# Shaping a minibinder for FliW

A phenylalanine in a loop near the start of the target's chain marks one side of the binding site. The site continues across strands bearing greasy and acidic side chains to further loops. The target is the flagellar assembly factor FliW from Clostridia, and the binder is a 69-residue helical minibinder. Every structure here is a computer model, and every effect on binding is predicted from those models rather than measured.

Target sequence: MKIKTKFFGEIEVEEKQIINFVEGIPGFPEYERYVLINDEEVGFTFLQSIDEWSLCFITLPPATIVGDYSFDLSDEAVEKLELEKPEDAITLAILNIPEDFKKMTANLRAPIVINVKNNKGIQELLDGDNYSMKHQVFKGDV

Starting binder: MKINYREMKKLVKKLFKSSGDKISKEEFILIIAALLAIIRSNPKGEITEEEFEEKYEEMMKEIKEERKQ

Here is the predicted structure of the unmutated complex.
């Protein structure tokens, strides 16, 4: 099927590419169906709503931002994803990108987690204070 | 004229190819991130030709100045 996207115009999407967020993404519970658009040259992944063209989250893999990023999924998250093996999950951090791109932040505390075997997704809020919701992407490394 | 992210990225690649300048992968990523920040701030996900040229030249100037250090 053809869908309209915020950043890529019209694209063709197959049913097998659709990622289902059964409870949606917090703040957007009515939007359950998304597709990933990978820009491998830059490393961005766009989480594009199928049902609302203007709804698109821009993400990075957390490990590209902090090299030792790790966490345990809650039992509830494992059940919602129907996750059998940890290697079947991919993790994405949603970015906040202000007009001054050097102030870009990543939400490392509430990653997007997707089971690639069944294309189920959630946003999981991590326990504790190990990771920030507004981690600066371009710290002293810029 | 207005272009989206896909069209913007193609234009940047054409400019690199025609200029003969050696741009690192990290420098390319910074240019794309800077332009994406403008595109994302637009409700339609677009950037004007004037906005593109201004930011592209700003980023290229910054890159060339960092290389001299």
């Amino acid at each position: 099927m053809k869908i309209k996207t915020k950043f890529f115009g019209e694209i063709e999407v197959e049913e097998k590419q659709i990622i289902n967020f059964v409870e949606g993404i917090p703040g957007f519970p009515e939007y359950e169906r998304y597709v990933l658009i990978n820009d491998e040259e830059v490393g961005f992944t766009f989480l594009q709503s199928i049902d609302e063209w203007s709804l698109c989250f821009i993400t990075l893999p957390p490990a590209t931002i902090v090299g030792d990023y790790s966490f345990d999924l809650s039992d509830e998250a494992v059940e919602k994803l129907e996750l059998e093996k940890p290697e079947d999950a991919i993790t994405l951090a949603i970015l906040n990108i202000p007009e001054d791109f050097k102030k870009m932040t990543a939400n490392l505390r509430a990653p997007i987690v997707i089971n690639v075997k069944n294309n189920k997704g959630i946003q999981e809020l991590l326990d504790g204070d190990n990771y920030s919701m507004k981690h600066q992407v371009f710290k002293g490394d810029v | 004229m207005k272009i989206n992210y896909r069209e913007m990225k193609k234009l940047v690649k054409k400019l690199f190819k025609s200029s003969g300048d050696k741009i690192s992968k990290e420098e390319f990523i910074l240019i794309i991130a800077a332009l994406l920040a403008i595109i994302r701030s637009n409700p339609k996900g677009e950037i004007t030709e004037e906005e593109f040229e201004e930011k592209y030249e700003e980023m290229m100037k910054e890159i060339k100045e960092e290389r001299k250090q």

The binder's helix 1 lies against target F7, F8, D39 and E41. Helix 2 crosses target V42, F44, I58 and I97 and meets F101, which helix 3 also reaches. Each candidate makes its swaps in the best design so far, initially the starting binder, and is compared with it.

## 1. What does A37G/R40Q/G45A do to helix 2 and the next loop?

This candidate is predicted to be very harmful and is dropped. Binder A37 rests on target E99 and F101, while glycine only grazes that loop. At binder position 40, glutamine keeps arginine's packing on target F7 and I58 but loses its packing and backbone hydrogen bond at I97. Binder R6 also loses its backbone pairing with target F7. Any of the three swaps could contribute.

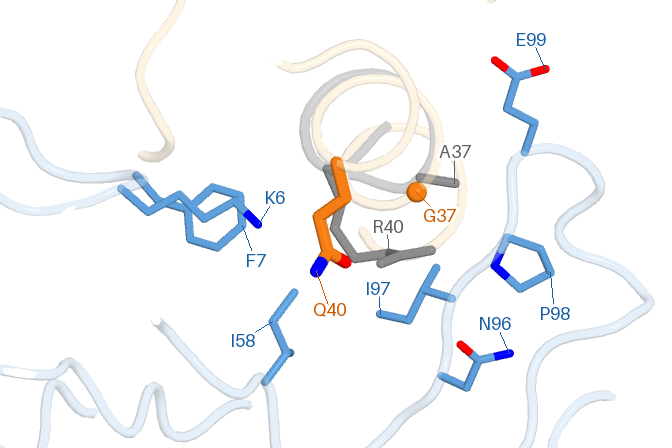
R40Q and A37G near target F7, I58, I97 and E99, with old side chains gray, new ones orange and target residues blue. In every panel, a dashed line is a polar contact in that particular model; the text counts only contacts that most of the models share.

## 2. How does S19I/A34G fare, with one swap in each of the first two helices?

The pair is predicted to be harmful, so the starting binder stays. Binder position 19 has no lasting target contact with either side chain. Removing the methyl group of binder A34 leaves little touching target F101, but that loss cannot be separated from any effect of isoleucine on the binder's own fold.

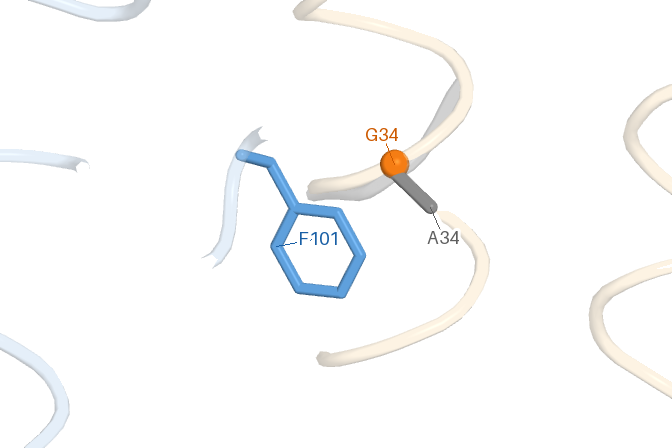
A34G beside target F101.

## 3. Does I29L/A34I/K44M suit helix 2 and the loop beyond?

The prediction is that it is very harmful, and it is discarded. Binder I29 touches target V42 and binder A34 touches target F101, yet neither replacement holds a steady contact. Binder M44 merely brushes target W53. Greasy side chains presumably need the right shape and direction to find a partner.

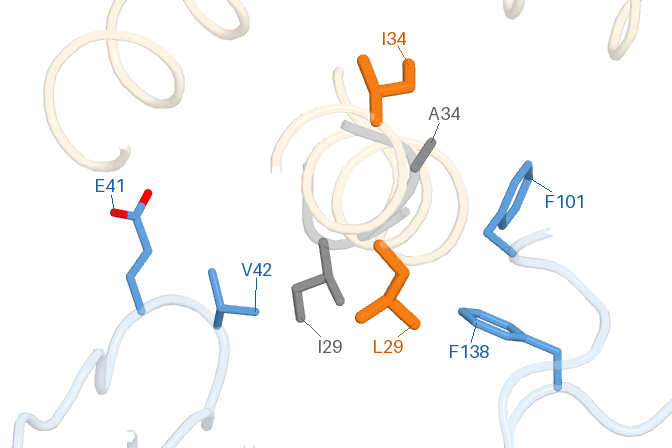
I29L and A34I with target V42, F101 and F138.

## 4. What happens when N4R/G45Y enlarges two loop residues?

These swaps are predicted to be very harmful and are not kept. Originally, binder N4 leans on target F7, and binder G45 just reaches target K6 and F7. Afterwards, the model cannot place the binder reliably. Crowding, or losing glycine's backbone freedom, is possible, but there are no trustworthy contacts to show it.

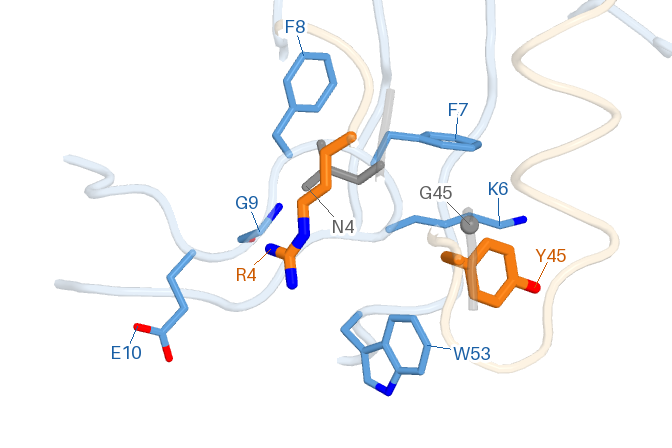
N4R and G45Y near target K6, F7 and W53.

## 5. How does helix 2 respond to I29F/A34G?

This pair is predicted to be helpful and becomes the best design so far. Where binder I29 touches only target V42, phenylalanine also reaches F44, L60 and F138, a hydrophobic patch well suited to a broad ring. Its binder neighbor F28 settles onto target E41 and V42. Binder G34 again hardly meets target F101 and also appears in the poorer candidate 2, so I29F is the likelier source of the gain.

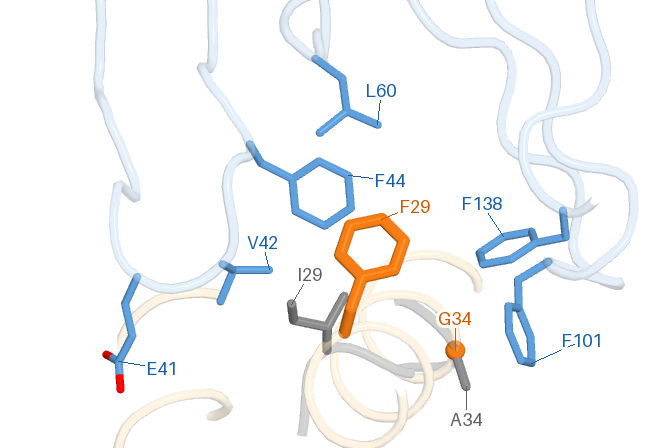
I29F and A34G with target V42, F44, L60, F101 and F138.

## 6. What follows when Y5F/E66D trims helices 1 and 3?

The trimming is predicted to be very harmful and is rejected. Binder F5 preserves the tyrosine's packing on target F7, F8, D39 and F46, along with its backbone bond to F7. Without a hydroxyl, however, it cannot hydrogen bond to target D39. Binder position 66 stays clear of the target, making that missing bond the most plausible explanation.

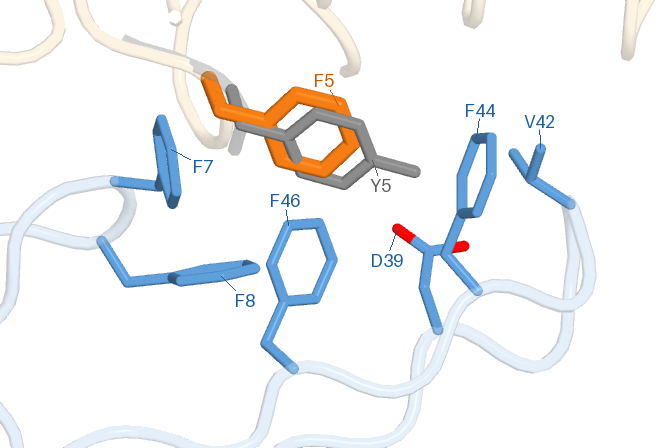
Y5F among target F7, F8, D39 and F46.

## 7. Where does N4S/I32A/A37V lead, in the first loop and helix 2?

It is predicted to be highly harmful, and nothing carries forward. Binder S4 keeps little of asparagine's contact with target F7. Binder A32 and V37 retain their target partners, V42 and E99/F101 respectively. Elsewhere, binder L36 leaves target I97 and helix 1 loses packing on target D39 and E41. New contacts, including binder I63 on target F101, apparently fail to compensate.

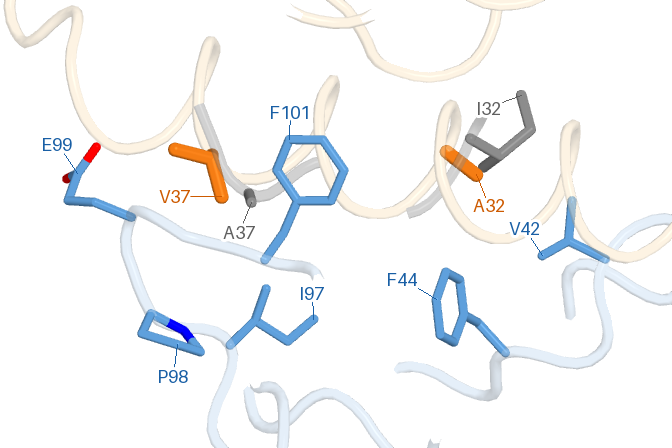
A37V and I32A near target V42, E99 and F101.

## 8. What does I32G/R40Q mean for helix 2?

This candidate is predicted to be very harmful and is set aside. Glycine removes most of binder I32's contact with target V42 and generally destabilizes helices. Binder Q40 keeps the hydrogen bond to target I97 and adds one to K6, but gives up packing on F7 and I58. Binder K9 also loses its salt bridge to target E41, suggesting a disturbance that spreads to helix 1.

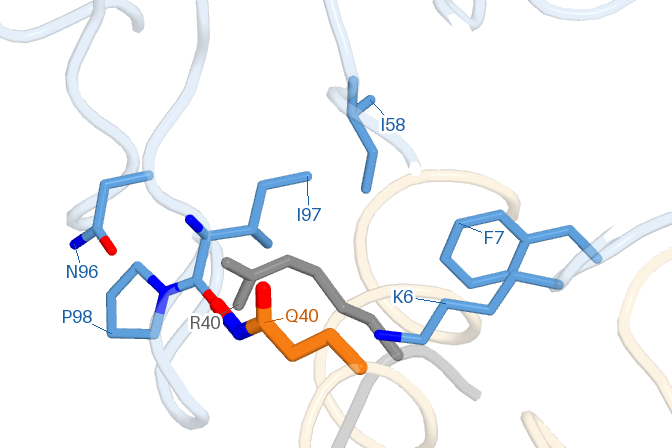
R40Q near target K6, F7, I58 and I97.

## 9. How does N4D/L30Y/I32L play out across the first loop and helix 2?

The trio is predicted to be harmful and is not adopted. Binder Y30 adds target K102 to leucine's partners, F101 and F138, and binder L32 still meets target V42. Against that, binder D4 only skims target F7, and binder A37 loses target E99. Aspartate's charge may sit poorly beside the aromatic loop, though no swap is tested alone.

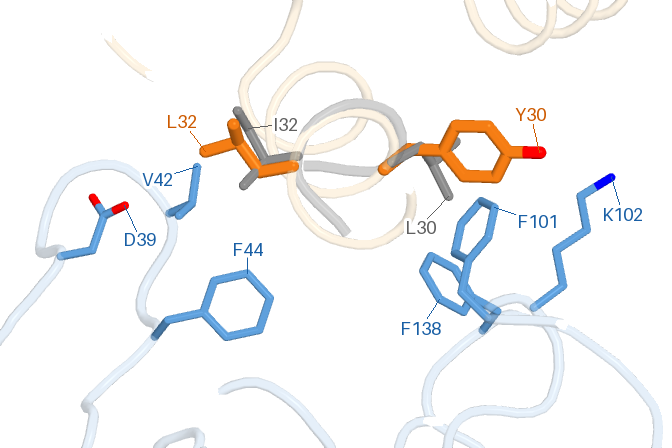
L30Y and I32L with target V42, F101, K102 and F138.

## 10. What comes of N4F/R6E/E66L at the two ends of the binder?

Together they are predicted to be harmful, leaving the best design so far unchanged. Binder F4 extends from target F7 to F8 and G9, and binder L66 finds target F138. However, binder R6 packs on target F8 and hydrogen bonds to its backbone, whereas glutamate does neither and lies near the equally negative target D39. That mismatch may outweigh the new packing.

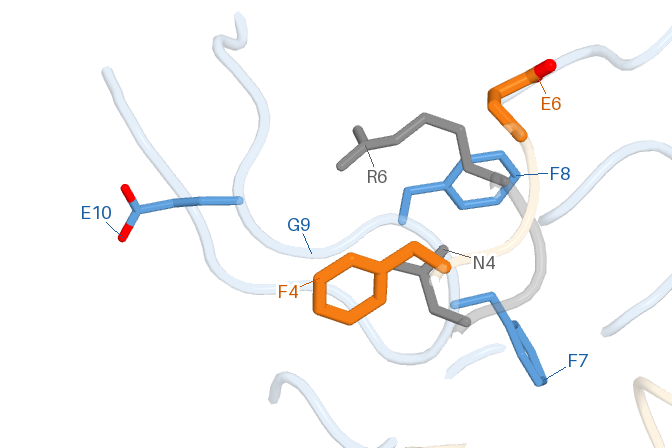
N4F and R6E beside target F7, F8, G9 and E10.

## 11. How does G34D/A37Y work out in the middle of helix 2?

It is predicted to be very harmful and is dropped. Binder D34 reaches target F101, putting a charge against a nonpolar ring. Binder Y37 gains target I97 and P98 but loses F101, as do binder A33 and M59. The larger side chains may displace the packing around that ring.

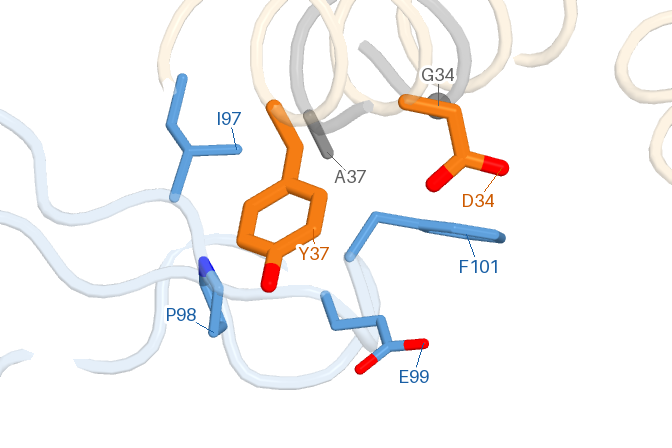
A37Y and G34D against target I97, P98, E99 and F101.

## 12. What is the effect of Y5R/K9R/L36F on helices 1 and 2?

These swaps are predicted to be severely harmful and are discarded. Beforehand, binder Y5 sits among the target's aromatic rings, binder K9 forms salt bridges with target D39 and E41, and binder L36 lies on target F44, F46, I58 and I97. With all three replaced, no dependable binding arrangement emerges, so individual effects remain unknown.

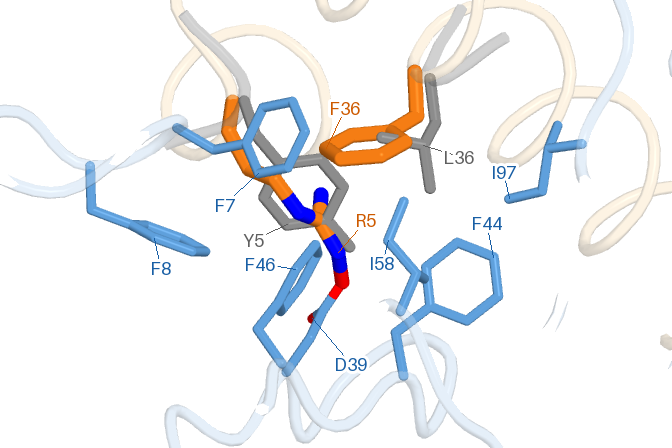
Y5R and L36F near target F7, D39, F44, F46 and I58.

## 13. How do the aliphatic side chains of Y5M/I32M/A33L fare?

The combination is predicted to be very harmful and is not kept. Binder L33 expands from target F101 to F44, I97, M104 and F138, although binder F29 loses target F138. Binder M32 stays on target V42. Binder M5 keeps target F7 and F8 but loses F46 and D39. As in candidate 6, the tyrosine's hydrogen bond disappears, strengthening the inference that it matters.

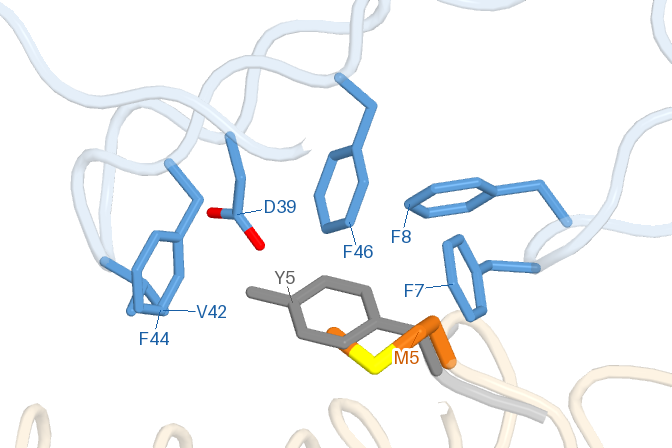
Y5M with target F7, F8, D39 and F46.

## 14. What about R6E/S41A/M60V, with a swap in every helix?

This is predicted to be very harmful and is rejected. Binder E6 still touches target F8 but lacks arginine's hydrogen bond, and binder K9 loses its salt bridge to target E41. Binder positions 41 and 60 have little or no target contact. A second poor result with R6E suggests that this acidic region disfavors glutamate, though the other swaps could affect folding.

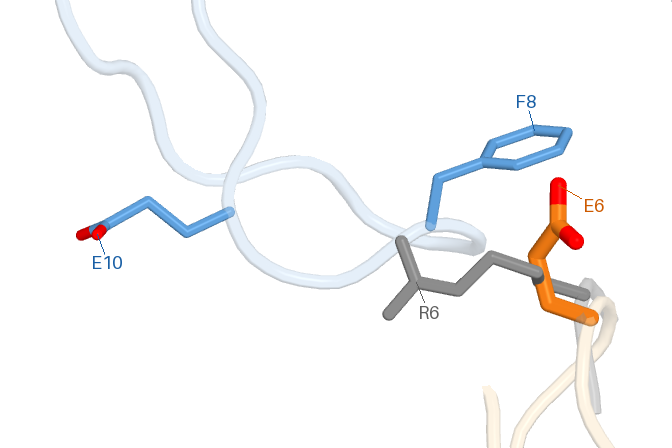
R6E beside target F8 and E10.

## 15. What does I32F/L36M change along helix 2?

It is predicted to be harmful, and the best design so far stands. Binder F32 packs only on target V42, just as isoleucine does. Binder M36 gains target F7 and retains F44 and I58, but loses F46 and I97. Branched leucine may fill this hydrophobic patch better than flexible methionine.

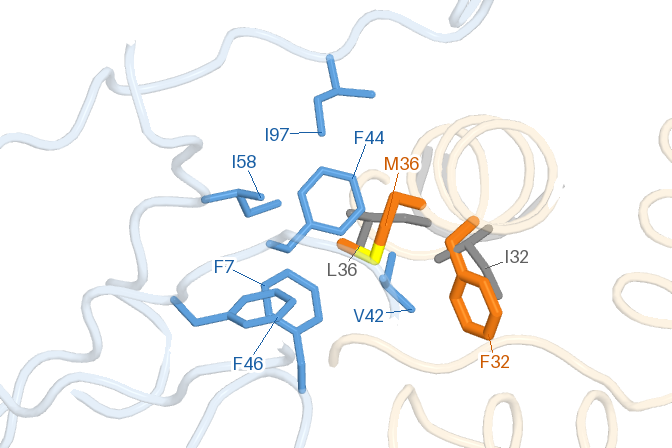
L36M and I32F among target F7, V42, F44, F46, I58 and I97.

## 16. What results from A33S/R40V/K44D in helix 2 and the next loop?

These swaps are predicted to be helpful and all enter the best design so far. Binder S33 adds target F138 to alanine's contact with F101, and binder K55 now reaches target F101 too. Binder V40 keeps only target F7, so arginine's bond to I97 is evidently dispensable here. Binder D44, like lysine, only grazes target K6 and W53, but may relieve charge repulsion with K6. The contacts do not clearly explain the gain.

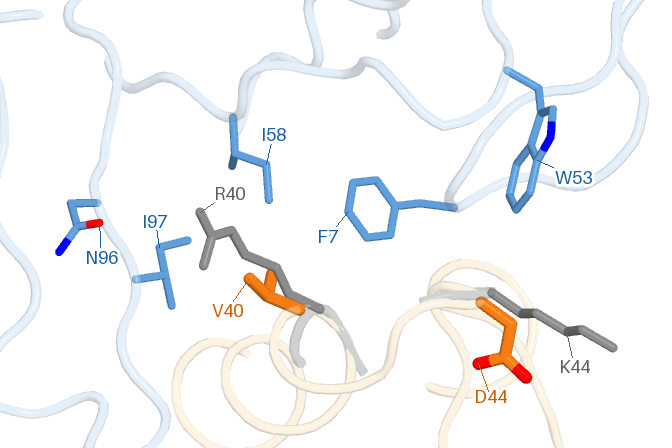
R40V and K44D near target F7, W53, I58 and I97.

## 17. How does A37E/K55R affect helices 2 and 3?

The pair is predicted to be harmless but no improvement, so it is not adopted. Binder E37 keeps target E99 and F101 and adds I97, while binder R55 largely loses lysine's contact with target F101. The changes may offset each other, or both may matter little.

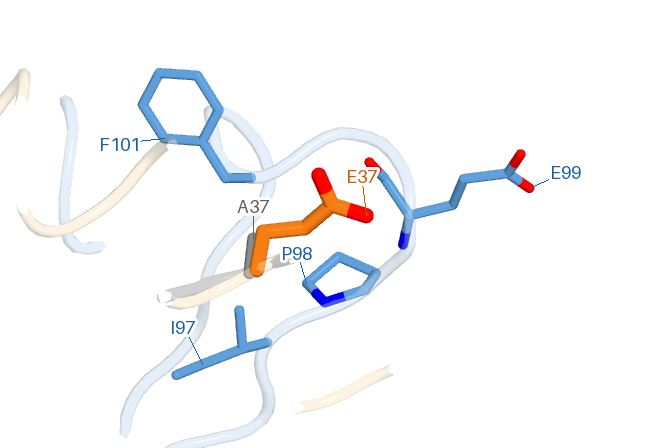
A37E beside target I97, P98, E99 and F101.

## What FliW wants from a binder

The best design overall is candidate 16, carrying I29F/A33S/A34G/R40V/K44D. It is predicted to bind better than the starting binder, with a confidently modelled interface.

Final binder: MKINYREMKKLVKKLFKSSGDKISKEEFFLIISGLLAIIVSNPDGEITEEEFEEKYEEMMKEIKEERKQ

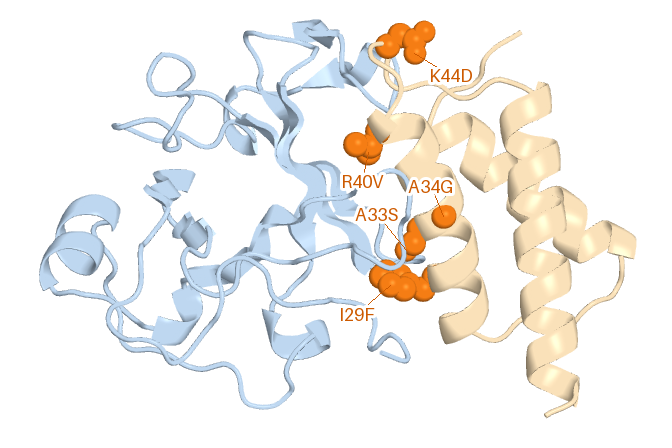
The final complex, with the target pale blue, the binder pale orange and side chains that differ from the start as orange spheres.

In helix 1, the predictions favor binder Y5, whose ring fits among target F7, F8 and F46 while its hydroxyl bonds to D39. They also favor keeping positive side chains: binder R6 against the target's F7–F8 backbone, and binder K9 and K13 facing target D39 and E41.

In helix 2, they favor an aromatic binder F29 across target V42, F44, L60 and F138, supported by branched hydrophobic residues at binder positions 30, 32 and 36. Small binder residues at 33 and 34 suit the area around target F101, which binder K55 and M59 also cover. Binder position 37 appears to accept alanine or glutamate, and valine can serve at 40.

The predictions argue against removing the hydroxyl at binder position 5, putting glutamate at 6, stripping the side chain at 32, or adding bulk at 34. Because every candidate combines swaps, these preferences remain inferences, and extra contacts alone do not ensure better predicted binding.